The ASCH domain-containing protein from Bacillota poses a mixed chemical problem at this site: a binder must satisfy the backbone hydrogen-bonding groups of a strand while accommodating both nonpolar and polar side chains around it. Structures and outcomes here are computed rather than measured, so every effect on binding is a prediction.

Target: MKAITILQPWASLIACGVKQIETRGWATKYRGEIAIHAGVGKQFMQLAKAEPLSSALKANGFKYLSYIDIDKKKYFLPFGAMIAIAEIVDCAKMVGCTLDNVNNGHKLISVTLENGHVVSGNELEFGDYTLGRYAWILANVRRIEPIPAKGMQRIWEWNGP

Starting minibinder: LAFTEKELKDAFELVKNKGIARMVFDTEDDAMEYVSYFSKYVAKYGGFRFKYRIYLKDGGFYVASIRLPN

Here is the predicted structure of the unmutated complex.
């Protein structure tokens, strides 16, 4: 089975279905089932306590950690494991965006994909929507009991337990 | 900067008086730097609502600044 490694907290956001788009600097022609591997890295766990990520994780059965100070805090998210099965149904380049003018700057409102889809709302907070990058559109996500596995780069072959 | 103060002022006057101005940049970083300066310019001299549309076309990053109804 094909697999992709995603760091927390984004891997769990996919597993609970609130993150439906994986963002990458590279395109894929692969379509079909893919195992979601939660990486071992904890360097981004501080983001799990910020909105909208915190409320999304809590609402979907993950314990609220509030703030993950790396050295001594328990992590209630799985690491180094397969945590979900999803389907890659499309991959499209990010080709345009709309920004609102706000006090002292701008706010990203939407991103237009080359296939005509428009990404908006909280999904924009769950990835890097720099133009020229790629949106990997996921569907049919199901959580699994975590299966320990070592991750690899890019799309890799997982032979199971 | 990938734009001059005159270009910034001319773009502001077009948005103010004609409702839209377009700029083109070689990179997204240059486009976003322009957006930052334009937003500050409108905050200082404007008084109108507006939005940006940024799009990638033929290898260039186009920035449309579009006046909105109040």
């Amino acid at each position: 089975m094909k697999a992709i490694t995603i760091l927390q907290p984004w891997a769990s956001l996919i597993a609970c279905g609130v993150k439906q788009i994986e963002t990458r600097g590279w395109a894929t022609k692969y379509r079909g089932e893919i195992a979601i591997h939660a990486g071992v890295g904890k360097q981004f766990m501080q983001l799990a306590k910020a909105e909208p990520l915190s409320s999304a994780l809590k609402a979907n059965g993950f314990k609220y950690l509030s703030y993950i100070d790396i050295d001594k805090k328990k992590y209630f998210l799985p690491f180094g494991a397969m945590i979900a099965i999803a389907e890659i149904v499309d991959c499209a380049k990010m080709v345009g965006c709309t920004l609102d003018n706000v006090n002292n700057g701008h706010k990203l409102i939407s991103v237009t994909l080359e296939n005509g889809h428009v990404v908006s709302g909280n999904e924009l907070e769950f990835g890097d929507y720099t133009l020229g990058r790629y949106a990997w559109i996921l569907a049919n996500v199901r959580r699994i009991e975590p299966i320990p596995a070592k991750g690899m780069q890019r799309i890799w072959e997982w032979n199971g337990p | 900067l990938a734009f001059t103060e005159k270009e910034l002022k001319d773009a502001f006057e077009l948005v103010k008086n004609k409702g839209i101005a377009r700029m083109v940049f070689d990179t997204e970083d240059d486009a976003m730097e322009y957006v930052s300066y334009f937003s500050k310019y409108v905050a200082k001299y404007g008084g109108f609502r507006f939005k940006y549309r940024i799009y990638l076309k033929d290898g260039g990053f186009y920035v449309a600044s579009i006046r909105l109804p109040n």

The binder has 70 residues, and all higher residue numbers below belong to the target. Binder strand 2 pairs with the target backbone at V95, C97 and L99, while helix 2 and strand 3 add side-chain contacts. Each candidate is built on the running best and compared with it, and substitutions carry forward only where stated.

V35W changes a helix 2 valine that rests against target L99 and H106. The substitution is expected to hurt. The complex cannot be modeled reliably, possibly because the indole is too large for this space.

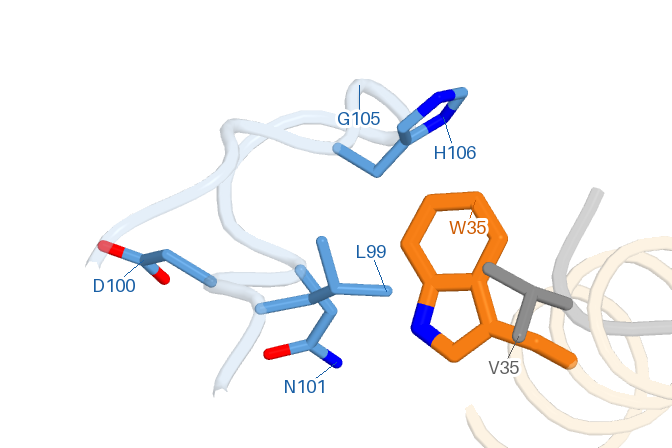
V35W is shown with the old side chain gray, the new one orange, and target L99, D100, N101, G105 and H106 blue. In every panel, a dashed line is a polar contact in that particular model; the discussion ignores those that don't recur across predictions.

V35N/Y52S/Y55I alters the same valine and two strand 2 tyrosines: Y52 lies against L99, and Y55 grazes V95 and G96. The predicted effect is neutral. N35 and S52 both hydrogen-bond to target N101, perhaps offsetting lost nonpolar packing and the loss of binder S39's bond to that residue.

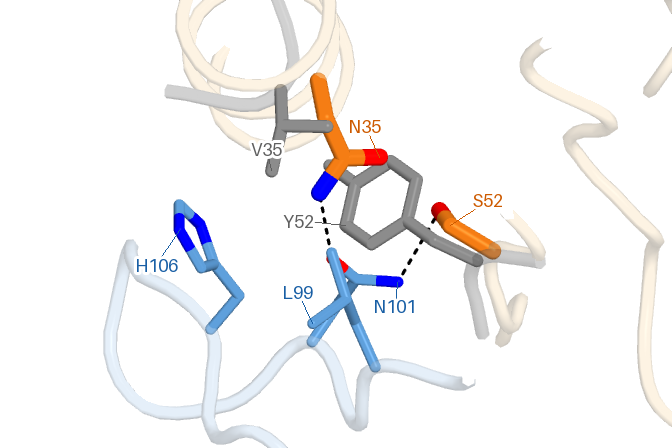
Y52S and V35N appear with target L99, N101 and H106.

K51R replaces a strand 2 lysine that only skims T98, L99 and D100. The calculation favors it, and it joins the running best. Arginine lies against T98 and forms a salt bridge with D100, suggesting that its broad guanidinium group fits here better than lysine's amine, though not that these contacts are essential.

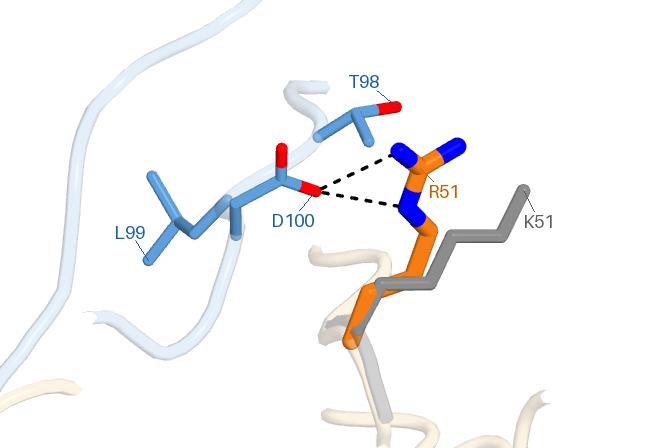
K51R appears with target T98, L99 and D100.

A43L enlarges a helix 2 alanine that brushes target loop residue N104. The candidate is level by the score. Leucine makes only glancing contact with N103 and probably buries little extra surface.

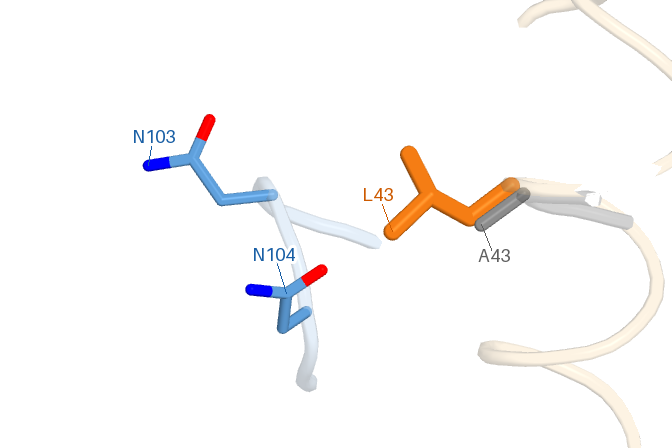
A43L is shown with target N103 and N104.

K40R exchanges a helix 2 lysine that has no consistent target contact. No real change is predicted. Arginine keeps the charge and likewise finds no lasting partner.

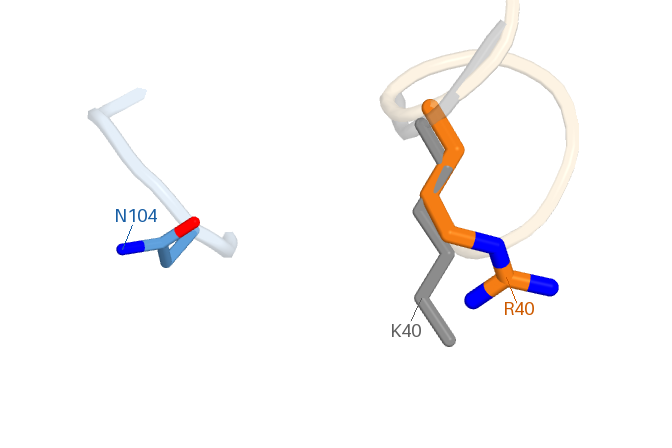
K40R is shown with target N104.

L56T alters a strand 2 leucine that meets V95 through both backbone and side chain. It is predicted to destabilize the complex. Threonine keeps the pairing and adds a hydrogen bond to the V95 backbone, but this apparently cannot repay the lost nonpolar contact.

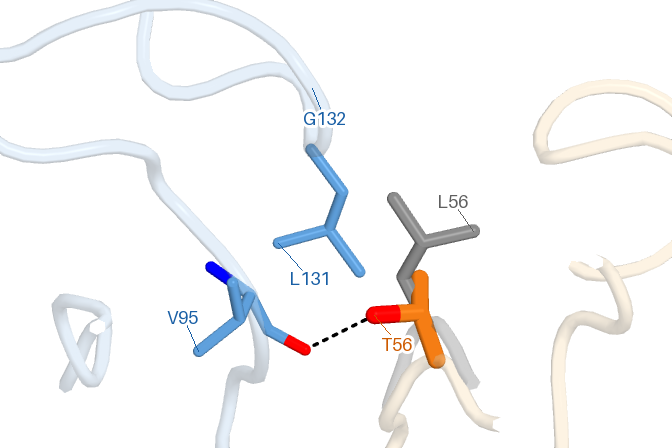
L56T appears with target V95, L131 and G132.

A43I/F50Y/Y52A changes the alanine near N104 and two strand 2 aromatics, F50 against N101 and Y52 against L99. The predicted effect is negative. I43 reaches N103, while Y50 and A52 keep their predecessors' partners. Alanine probably covers less of L99, but the cost cannot be assigned to one substitution.

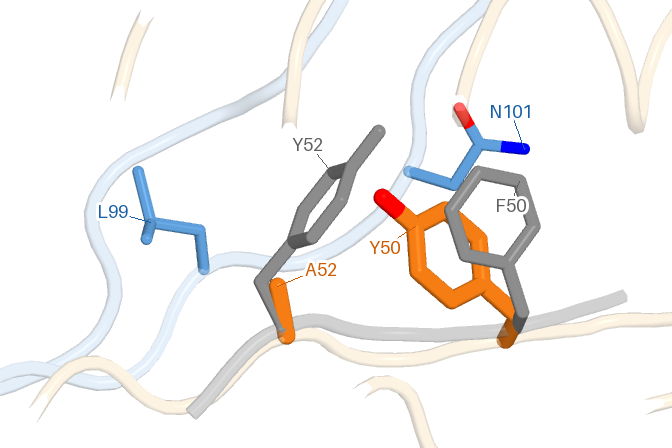
Y52A and F50Y appear with target L99 and N101.

F61M replaces the strand 3 ring that sits against target L131. The candidate is far inferior by the score. Methionine makes no sustained target contact, and binder I54 and F50 lose their packing against C97 and N101, respectively. The rigid ring may both cover L131 and brace the neighboring strand.

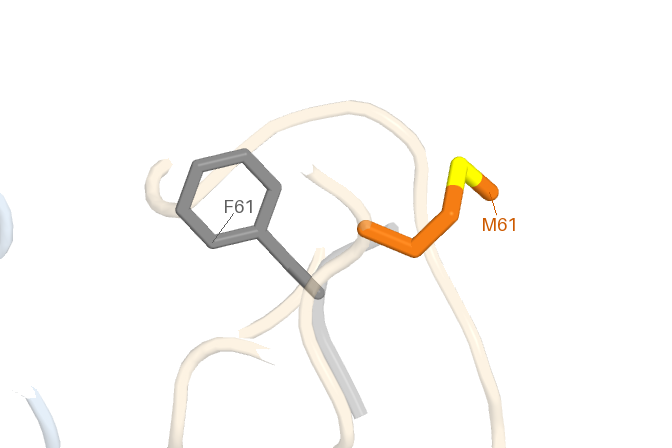
F61M is shown with the old binder laid onto the new pose and no target residue near enough to draw.

E28N shortens a helix 2 glutamate that touches L131 and hydrogen-bonds to its backbone. The substitution is expected to help and is retained. Asparagine gives up both contacts and settles against T130. Removing a charge beside this loop may lower the cost of shedding water, although the contacts alone do not explain the gain.

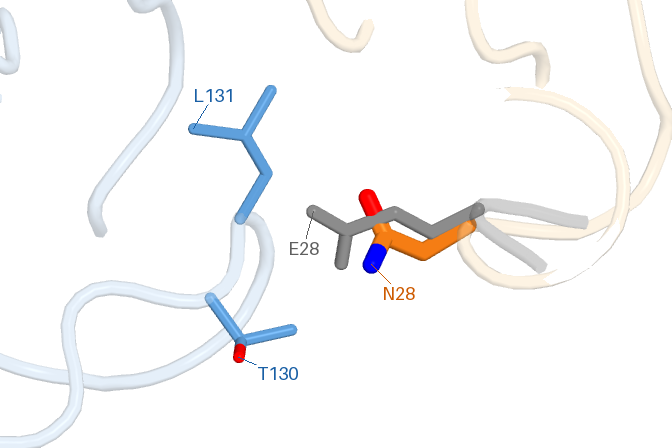
E28N appears with target T130 and L131.

R51S removes the arginine that engages T98 and D100. The calculation is essentially indifferent. Serine only skims L99 and D100, so the salt bridge appears dispensable in this background. The running best keeps R51.

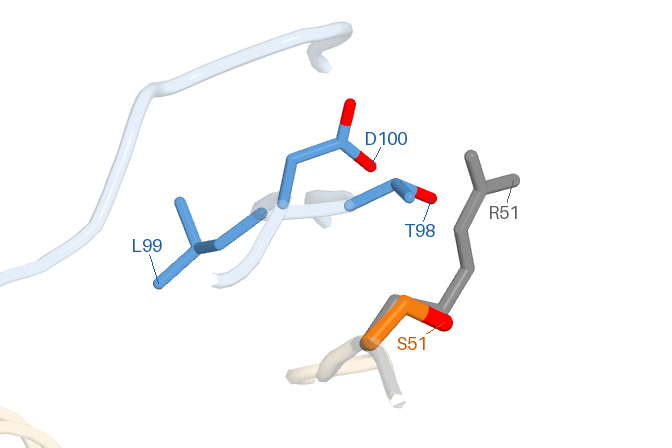
R51S is shown with target T98, L99 and D100.

R51G/Y55F/L56F changes that arginine, the tyrosine lightly touching V95, G96 and L131, and the leucine against V95. The set is strongly disfavored by the calculation. No dependable bound arrangement emerges. Glycine may loosen strand 2, or a ring at position 56 may crowd its end.

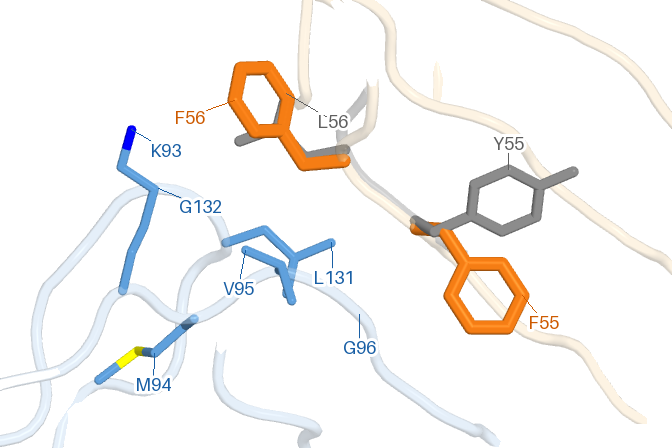
L56F and Y55F appear with target K93, M94, V95, G96, L131 and G132.

L56M varies only the leucine against V95. Predicted binding is about unchanged. Methionine preserves the V95 contacts and extends to L131 and G132, suggesting that a flexible nonpolar chain can stand in for leucine.

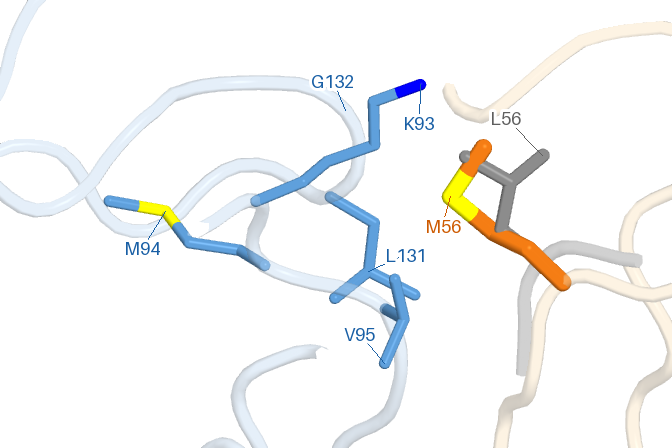
L56M appears with target K93, M94, V95, L131 and G132.

R51H/R53N/Y55M replaces three residues on one face of strand 2: the D100 partner, an arginine grazing C97 and T98, and the tyrosine near V95 and G96. The predicted effect is strongly negative. H51 hydrogen-bonds to D100, N53 bonds to the C97 backbone, and M55 meets G96. The salt bridge and binder S39's bond to N101 disappear, but each loss is tolerated elsewhere, so the contacts leave the large penalty unexplained.

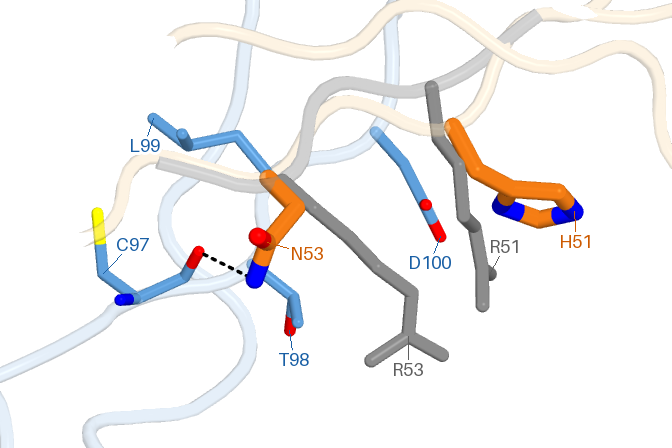
R51H and R53N are shown with target C97, T98, L99 and D100.

S39V replaces the helix 2 serine that hydrogen-bonds to N101. It is expected to hurt greatly. Valine presses against N104 and G105, and binder R51 loses its packing against D100. Since the hydrogen bond is not always needed, the likelier problem is a branched nonpolar group in a tight, polar spot.

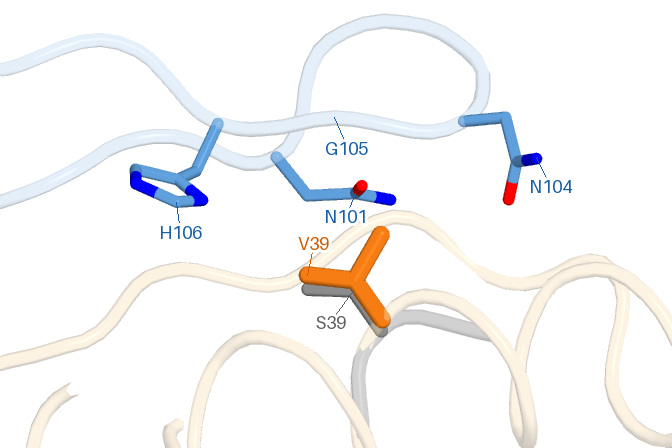
S39V appears with target N101, N104, G105 and H106.

N28T exchanges the asparagine resting on T130. The calculation disfavors it. Threonine touches the same residue, so the contacts offer no explanation, though its β-branching may suit the helix poorly.

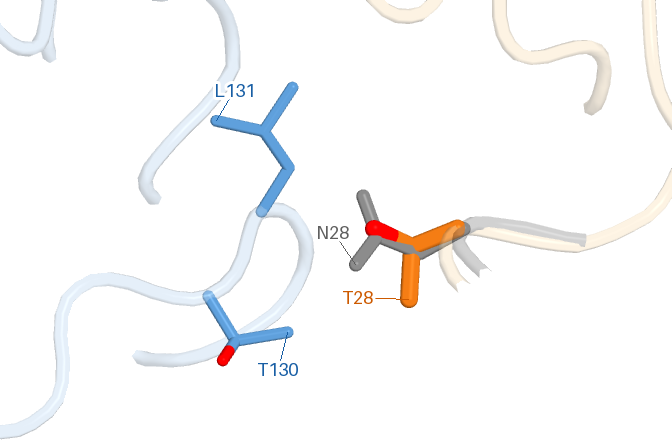
N28T is shown with target T130 and L131.

F50V removes the strand 2 ring lying against N101. It is predicted to stabilize the complex and carries forward. The V50 backbone now hydrogen-bonds with N101, extending the strand pairing. Binder A43 and Y52 gain contact with N104 and N101, respectively, while S39 loses its bond to N101. A smaller residue that favors strands plausibly lets the backbones draw together.

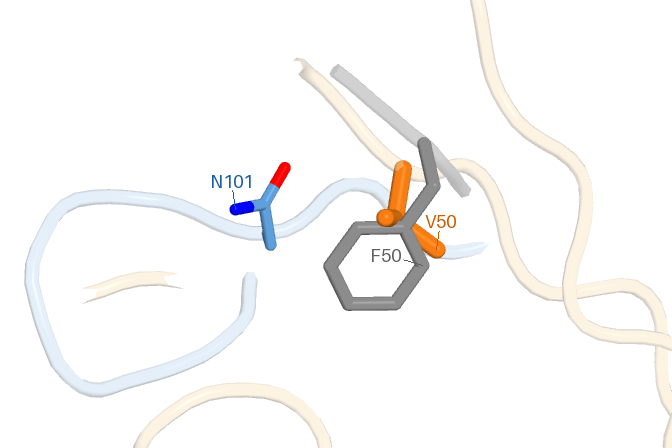
F50V appears with target N101.

R53E/Y55L/G60K changes two strand 2 residues that graze the target from V95 to T98, plus a strand 3 glycine with no regular contact. The candidate is superior by the score and becomes the running best. The new side chains remain just as peripheral, but binder L56 gains contact with L131. A subtle shift of the strands or altered charge may contribute, and no single substitution can take the credit.

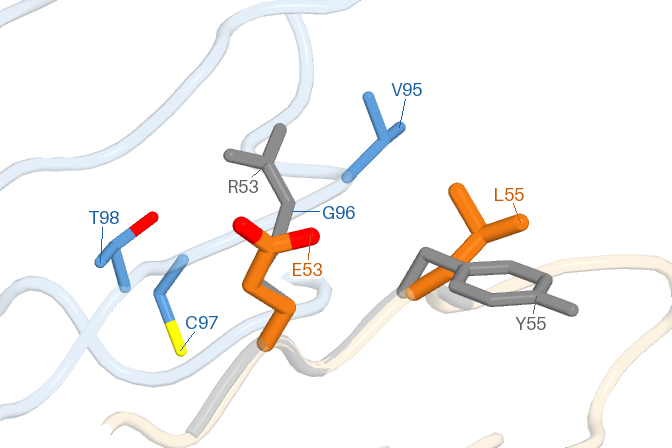
R53E and Y55L appear with target V95, G96, C97 and T98.

V35Y/I54F/L56W puts aromatics in place of V35, which touches H106, I54, which covers C97, L99 and L131, and L56, which spans V95 and L131. The combination is predicted to destabilize the complex severely. Y35 hydrogen-bonds to H106 and W56 reaches K93 and G132, but neither F54 nor W56 covers L131, and binder N28 and M32 lose their target contacts. The combined bulk probably pushes helix 2 away.

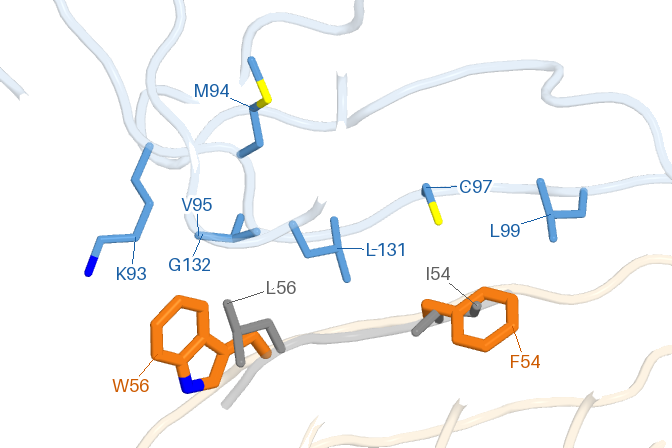
I54F and L56W are shown with target K93, M94, V95, C97, L99, L131 and G132.

R49N changes a binder loop arginine at the fringe of N101. The predicted effect is negligible. Asparagine is equally marginal there, which probably explains why the exchange matters little.

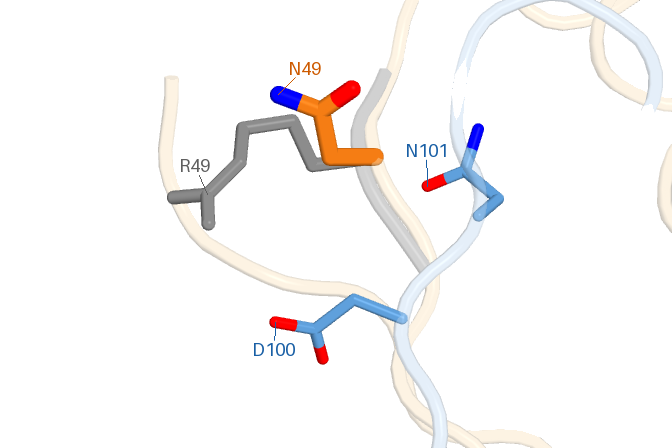
R49N appears with target D100 and N101.

The best design overall carries E28N/F50V/K51R/R53E/Y55L/G60K. It is far superior to the start by the score, and its interface is modeled with confidence.

Final sequence: LAFTEKELKDAFELVKNKGIARMVFDTNDDAMEYVSYFSKYVAKYGGFRVRYEILLKDGKFYVASIRLPN

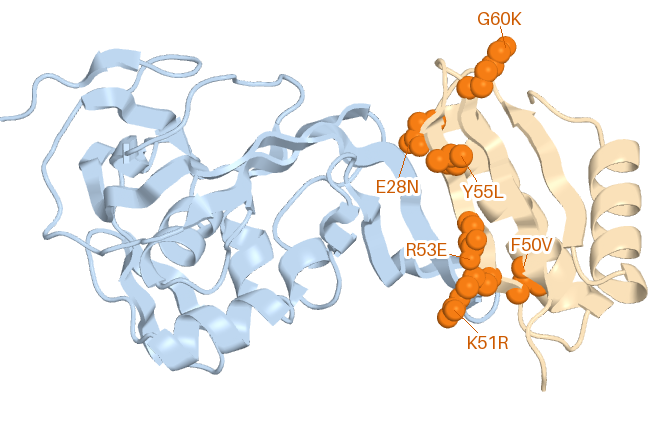
The final complex is shown with the target pale blue, the binder pale orange, and side chains that differ from the start as orange spheres.

The predictions favor a binder whose positions 50, 52, 54 and 56 pair backbone to backbone with target N101, L99, C97 and V95. Valine is preferred to phenylalanine at 50, and Y52 covers L99 and N101. Around target V95 and L131, the preferred cluster is nonpolar: I54, leucine or methionine at 56, and a phenylalanine ring at 61. Arginine at 51 pairs with D100, although serine does about as well. E53, L55 and K60 are supported only as a set.

On helix 2, the predictions favor asparagine at 28 beside target T130, M32 and a compact residue at 35 against H106, and a small serine at 39 beside G105. They argue against tryptophan at 35, valine at 39, threonine at 28 or 56, methionine at 61, and adding several large aromatics to the center of the interface at once.